Researcher: The binder covers a mostly helical surface near the N-terminus of the regulatory protein RecX from Haemophilus influenzae.

The target sequence is MSSLAFNYIVNLLSRREYSEFELRNKMQEKNFSEEEIDEALSRCQAKNWQSDRRFSENYLNSRVQKGYGVGRIRQELRQLKGVSSDIIDEVLMESEIDWYEMAENLLRKKFPNYNEQQTPKMKQKIWQYMLSHGFRSDEFADLIGQNQSEWD

The starting 66-residue minibinder is QNSAEKEILLRFEIYVENFNRYKKSKDPGSPRRIEILKEAIRQQIKYAKEQGLEELVKEFEAFLAQ

Modelled complex:
């Protein structure tokens, strides 16, 4: 027997993946009780129709394509999507993403001359951009200006 | 005819569009999404029956039978 909460969550899941946290928030906004929400989520999870691991894999791939680094993606999954740290760590480990390569790809796309001589002000701009996208300094710093002679 | 019929038709059209997309997709998740859509369509059939919309019920049931 279908409940109204179950019907609502099925409609959402028919369109895309959601995290459990996202679904709980949407169902709370619709004034379903915690018991109704728990029952509906349990039914979907038993059928593997909802999975935080699968959601996280999809989210990771989408954010990587948009040029974001591991630090920002981890924060978003934990803080905005409510995914457990254990799942995040497993998904990141299994993804085999080369974050150094991703950093270089973003630099090449956004700052095509990144490997040539840069003023101190431009270096700071590139650093701030890369850090704001969630990359660590060790993933990109040595690439900036790498073609210039340091000993001239 | 009424607000309920309009809502049922709009949802069914969305479900059919997604079903056809997933049917053609090679994404390994598509069979799961098709099963979810079949449940969503069954829910619309139940609601259409409660509203006395016999022609819509026939259409939706025929879609599921293929």
């Amino acid at each position: 027997m279908s409940s109204l909460a179950f019907n609502y969550i099925v409609n959402l899941l028919s369109r895309r993946e959601y995290s459990e946290f996202e679904l709980r928030n949407k169902m709370q906004e619709k004034n379903f009780s915690e018991e109704e929400i728990d029952e509906a989520l349990s039914r979907c999870q038993a059928k593997n129709w909802q999975s935080d691991r699968r959601f996280s894999e999809n989210y990771l791939n989408s954010r990587v394509q948009k040029g974001y680094g591991v630090g920002r993606i981890r924060q978003e999954l934990r803080q905005l999507k409510g995914v457990s740290s254990d799942i995040i760590d497993e998904v990141l480990m299994e993804s085999e993403i080369d974050w150094y390569e991703m950093a270089e790809n973003l630099l090449r796309k956004k700052f095509p001359n990144y490997n040539e001589q840069q003023t101190p002000k431009m270096k700071q701009k590139i650093w701030q951009y890369m850090l704001s996208h969630g990359f660590r300094s060790d993933e990109f710093a040595d690439l900036i200006g790498q073609n210039q002679s340091e000993w001239d | 005819q009424n607000s309920a019929e309009k809502e049922i038709l709009l949802r069914f059209e969305i479900y059919v569009e997604n079903f056809n997309r997933y049917k053609k997709s090679k994404d390994p998740g598509s069979p799961r999404r098709i099963e979810i859509l079949k449940e969503a369509i069954r829910q619309q059939i139940k609601y259409a029956k409660e509203q006395g919309l016999e022609e819509l019920v026939k259409e939706f049931e025929a879609f599921l039978a293929q």

How do they meet?

Modeller: The binder's second helix crosses a hydrophobic patch formed by target F6, V10, L13 and W49, bordered by polar N7, N11, S14 and E17. Its first helix reaches target N11 and R15. All structures and binding effects here are computed, with none tested experimentally. Each mutant is compared with the reference, the best design so far.

Researcher: Binder Y22 grazes target S14 and R15, while binder E39 hydrogen-bonds to target S2 and lies against F6, V10 and W49. What is the net effect of Y22→W + E39→F?

Modeller: No net effect is predicted, so the reference stays. W22 hydrogen-bonds to the target's S14 backbone, and F39 meets target F6, K47 and W49. Lost polar links to target S2, N7, N11 and E17 may offset those gains.

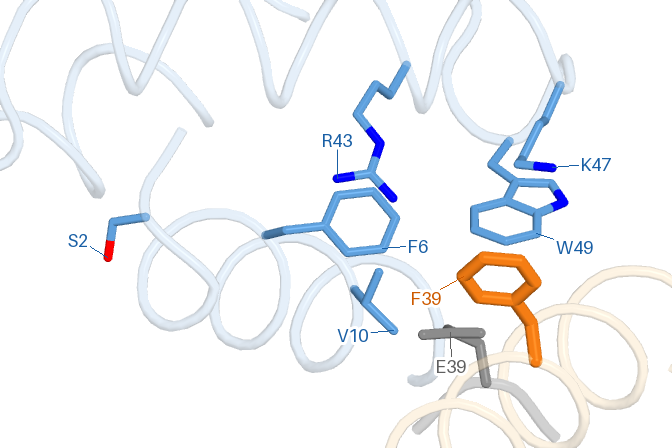
E39→F near target F6, K47 and W49, with the old side chain gray, the new orange and target residues blue. Dashes in these pictures mark polar contacts in a single prediction; some don't hold up in repeat predictions, and the text doesn't count them.

Researcher: Binder R11 just reaches target N11. Does R11→M + E39→K raise, lower or preserve binding?

Modeller: It lowers predicted binding sharply, leaving no reliable pose. Lysine may be unwelcome near target K47, though neither swap is isolated.

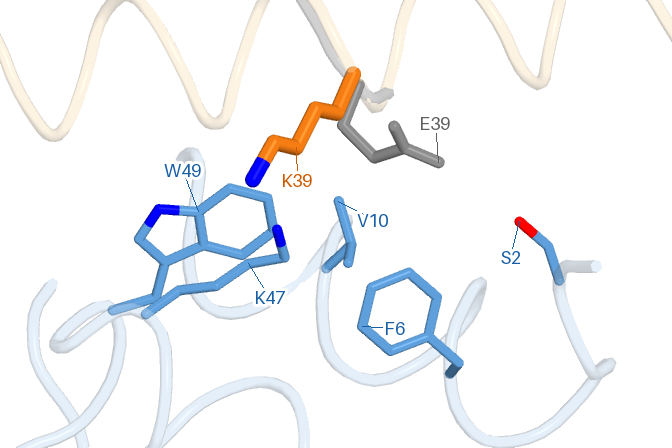
E39→K overlaid on the reference pose, near target F6, K47 and W49.

Researcher: Binder I14 touches target R15, binder R32 forms a salt bridge with target E17 and rests on W49 and R54, and binder E35 skims target W49. How would you categorise I14→F + R32→K + E35→L?

Modeller: Affinity-reducing, in the model. The binder sits differently, with F14 on target V10, L13, S14 and W49, while K32 and L35 make no lasting contact. The new ring may compete for the patch that held the second helix.

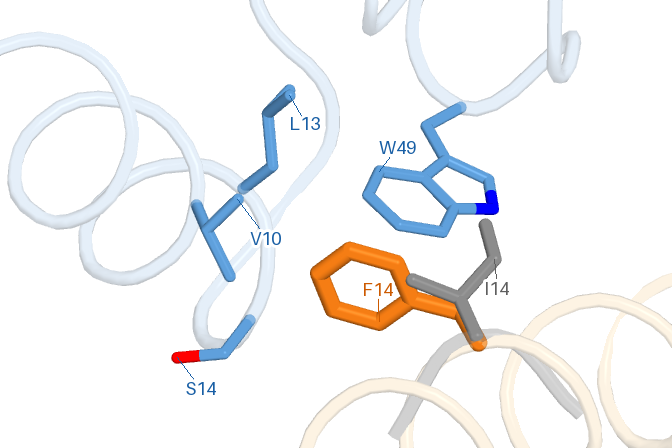
I14→F near target V10, L13, S14 and W49, with the old binder overlaid on the new pose.

Researcher: Binder L37 rests on target S14, and binder F12 has no steady partner. Is R11→N + F12→Y + L37→N harmful or helpful?

Modeller: Neither, by prediction, and it is not kept. Positions 11 and 12 of the binder hold no contact. N37 stays against target S14 and hydrogen-bonds to its backbone, suggesting this edge accepts a compact polar group.

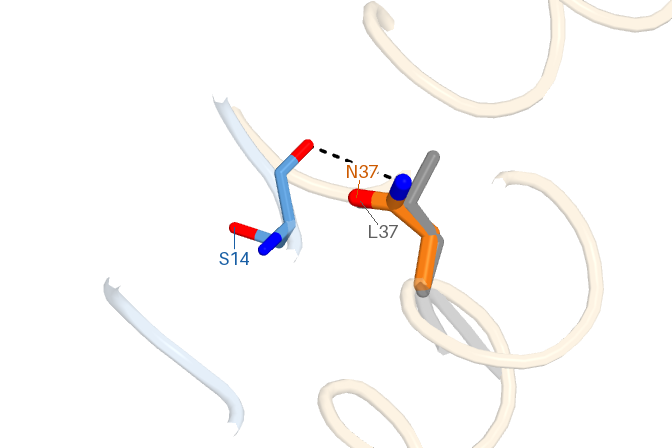
L37→N beside target S14.

Researcher: Binder R33, like R32, pairs with target E17. Does R32→L + R33→T + E35→F damage the interface?

Modeller: Yes, predicted binding suffers greatly, and no convincing pose emerges. Removing both arginines probably leaves the acidic target E17 without a partner.

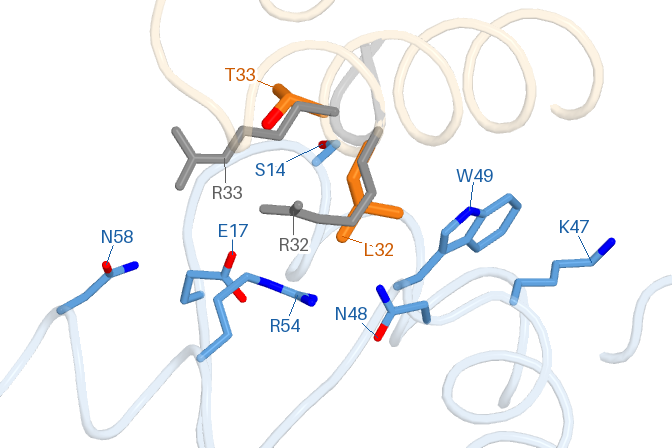
R32→L + R33→T overlaid on the reference pose, near target E17, W49 and R54.

Researcher: Binder A40 lightly brushes target V10. What is the impact of R33→H + A40→D?

Modeller: Computed binding strength falls steeply, with no dependable placement. Besides removing a salt-bridging arginine, this puts a charge beside a hydrophobic surface, where shedding water is probably costly.

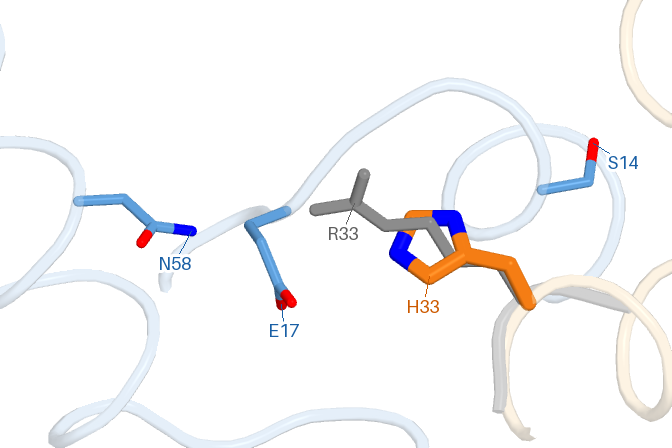
R33→H overlaid on the reference pose, near target S14, E17 and N58.

Researcher: Binder Q43 touches and hydrogen-bonds to target N7. What is the net effect of Y22→L + Q43→K?

Modeller: A large predicted loss, with the pose unresolved. Lysine cannot accept hydrogen bonds as glutamine can, but losing the binder's Y22 ring could also matter.

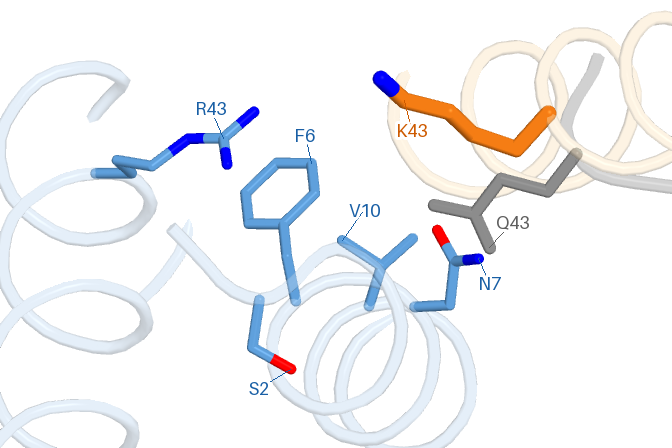
Q43→K near target F6, N7 and V10.

Researcher: Does L37→T + A40→Y, at the positions facing target S14 and V10, raise, lower or preserve binding?

Modeller: It lowers modelled binding greatly. Y40 contacts target V10 and N11, and binder Y15 gains a hydrogen bond to target R15, but T37 scarcely reaches target S14. Tyrosine may be too bulky where alanine allowed a close approach.

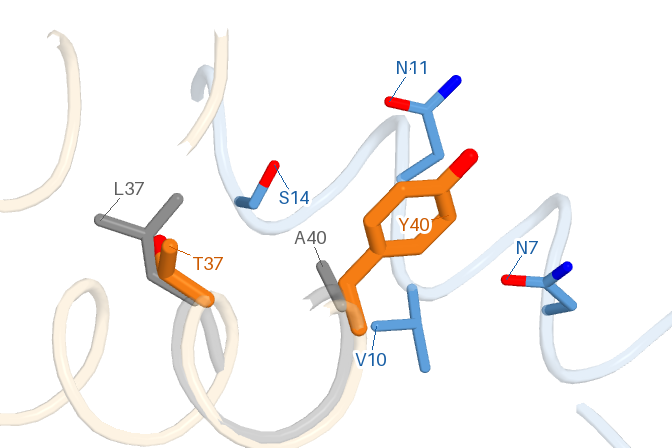
L37→T + A40→Y near target V10, N11 and S14.

Researcher: Binder I36 nestles among target V10, L13, S14 and W49. How would you categorise I36→F + L37→A?

Modeller: Strongly affinity-reducing, by prediction, with no trustworthy pose. A rigid ring may fit poorly where branched isoleucine sat, while alanine offers less packing next door.

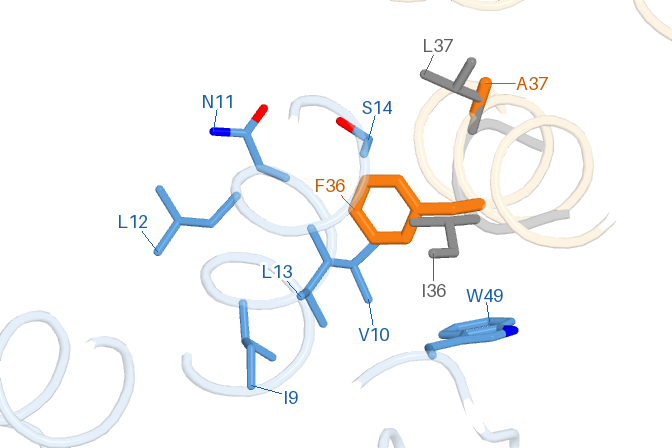
I36→F + L37→A overlaid on the reference pose, near target V10, L13, S14 and W49.

Researcher: Binder L10 and K46 lack stable target contacts, whereas Q43 meets target N7. Is L10→R + Q43→F + K46→G harmful or helpful?

Modeller: Helpful, the model suggests, and this becomes the reference. F43 lies against target S2, L4 and N7, while R10 and G46 hold no contact. The ring plausibly buries more surface, though the credit cannot be divided. Binder R33 loses its bridge to target E17, so that link seems dispensable.

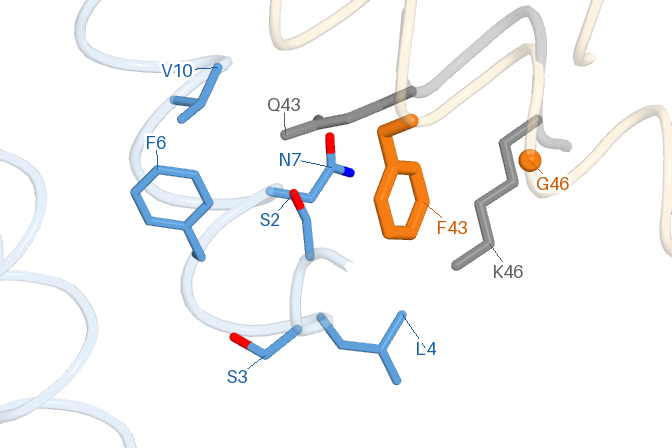
Q43→F + K46→G near target S2, L4 and N7.

Researcher: Binder E39 still meets target S2, F6, V10 and W49, and binder E50 grazes target M1. Does E39→K + E50→Y damage the interface?

Modeller: Yes, binding is expected to suffer badly. K39 keeps only target V10 and W49, and Y50 finds no partner. Binder R33 regains its bridge and F43 gains packing, but not enough. Both mutants carrying K39 fare poorly, suggesting positive charge is unsuitable there.

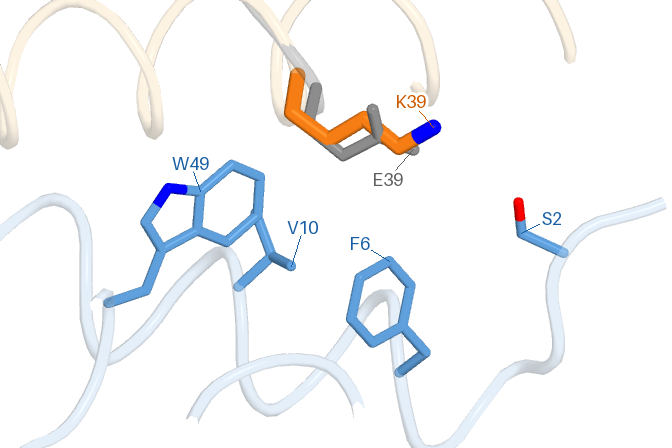
E39→K near target S2, F6, V10 and W49.

Researcher: Binder Y15 leans on target N11 and hydrogen-bonds to it, while L53, in a binder loop, has no lasting contact. What is the impact of Y15→H + L53→F?

Modeller: Predicted binding strength increases, and both swaps join the reference. H15 keeps the hydrogen bond with a smaller ring, and F53 does not engage the target. These contacts do not explain the gain.

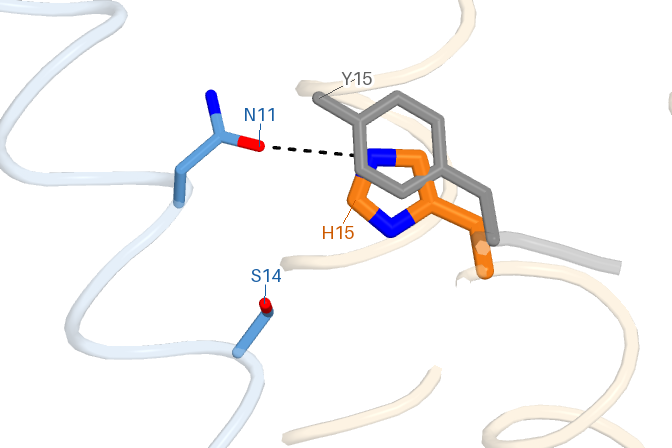
Y15→H near target N11 and S14.

Researcher: Binder L37 still rests on target S14, and E54, in the binder's third helix, has no target partner. What is the net effect of L37→H + E54→T?

Modeller: A net loss in computed binding. H37 hydrogen-bonds to the target's S14 backbone, and T54 stays unengaged. However, binder Y22 loses the bond it now makes to that backbone, binder E35 its bond to target W49, and binder I36 its contact with target V10. Histidine may crowd an edge that tolerated the smaller asparagine.

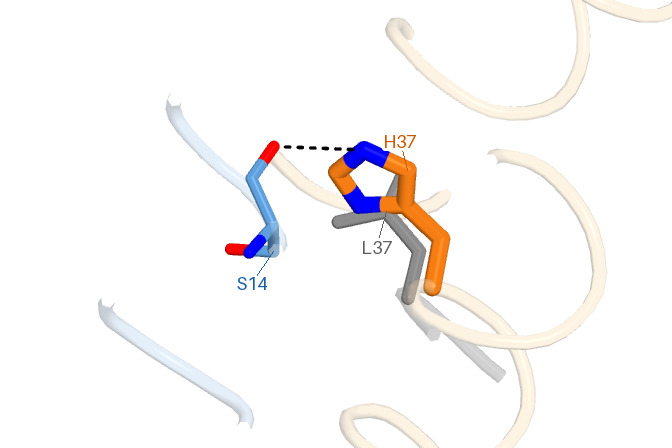
L37→H beside target S14.

Researcher: Neither K6 nor F19, in the binder's first helix, steadily touches the target. Does K6→R + F19→V raise, lower or preserve binding?

Modeller: It lowers predicted binding. Neither new residue engages, yet binder Y22 loses its bond to target S14. Perhaps F19 supports the helix from within the binder.

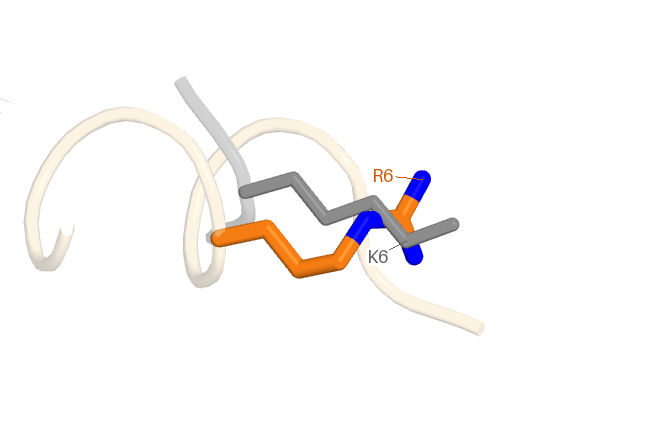
K6→R, with no target residue close enough to draw.

Researcher: Binder Q1, at the chain's tip, and E13, in the first helix, also lack regular contacts. How would you categorise Q1→M + E13→Q?

Modeller: Affinity-neutral in the model, so the reference stands. Both remain unengaged, which probably explains it.

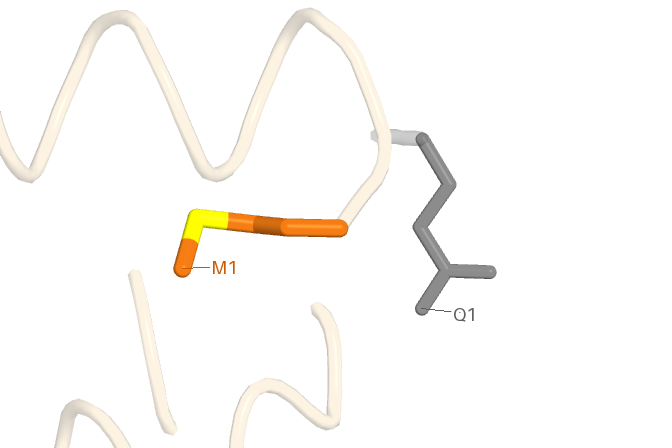
Q1→M, with the old binder overlaid on the new pose and no target residue nearby.

Researcher: Binder I36 and E39 cover the hydrophobic patch, and A40 skims target N7, V10 and N11. Is I36→D + E39→W + A40→H harmful or helpful?

Modeller: Very harmful, by prediction, with no settled pose. A charge replaces the central hydrophobic side chain, and two larger rings probably add crowding.

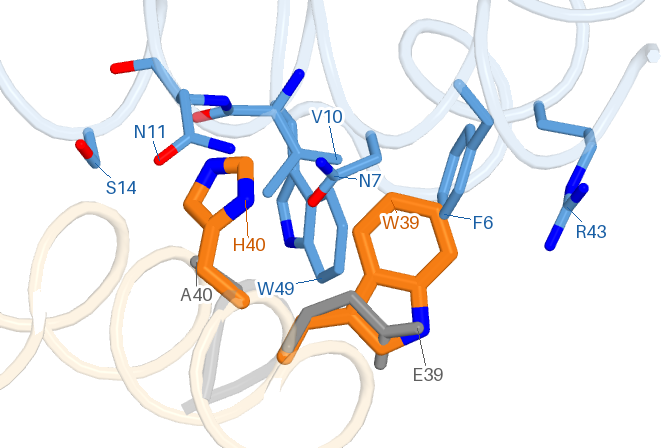
E39→W + A40→H overlaid on the reference pose, near target F6, V10, N11 and W49.

Researcher: Does I36→A + E39→H, over that same patch, damage the interface?

Modeller: Yes, modelled binding suffers severely, and the placement is uncertain. Alanine likely leaves isoleucine's space unfilled, though histidine may contribute.

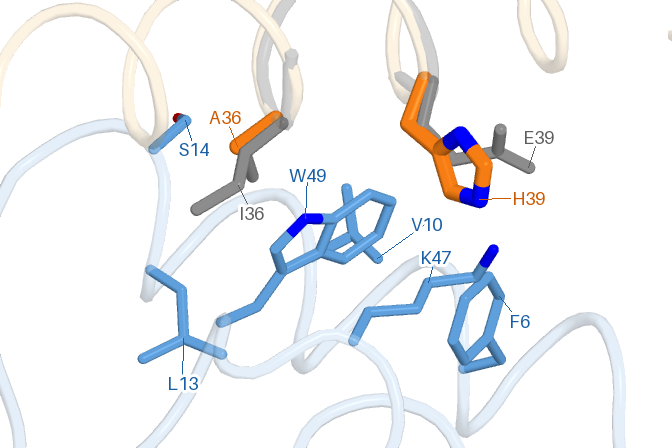
I36→A + E39→H overlaid on the reference pose, near target F6, V10, L13 and W49.

Researcher: Binder R32 still pairs with target E17, and binder E39 lies on target F6, V10 and W49. What is the impact of R32→Q + E39→L?

Modeller: Expected binding strength decreases. L39 keeps those three contacts, but Q32 retains only target W49. Binder R33 takes over target E17 and touches R16, and binder Y22 bonds to the target's R15 backbone, while binder H15 loses its hydrogen bond and L37 its packing. R33 may be an imperfect substitute for R32.

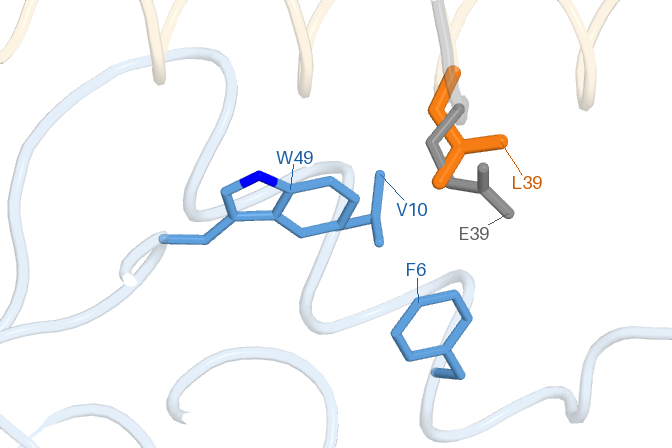
E39→L near target F6, V10 and W49.

Researcher: Which design comes out best overall?

Modeller: The one carrying L10→R + Y15→H + Q43→F + K46→G + L53→F, which is predicted to bind better than the start, with a confidently modelled interface.

Its sequence is QNSAEKEILRRFEIHVENFNRYKKSKDPGSPRRIEILKEAIRFQIGYAKEQGFEELVKEFEAFLAQ

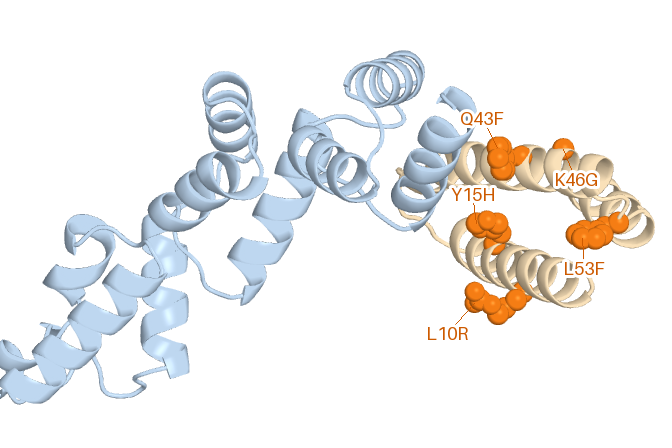
The final complex, with the target pale blue, the binder pale orange and the changed side chains as orange spheres.

Researcher: What does this target want from a binder?

Modeller: The predictions favor a helix with branched, hydrophobic I36 on target V10, L13 and W49, flanked by binder R32 reaching target E17 and binder L37 against target S14. Aromatic F43 beside target N7 and hydrogen-bonding H15 at target N11 each belong to an improved mutant. Binder Y22 and E35 add hydrogen bonds to target S14 and W49, respectively. Binder position 39 needs to cover target F6 and W49, as glutamate does, and position 40 seems best kept small.

The predictions disfavor lysine at binder positions 39 or 43, bulk or charge at 40, and replacing I36 or R32. Because the swaps come in groups, each of these preferences remains an inference.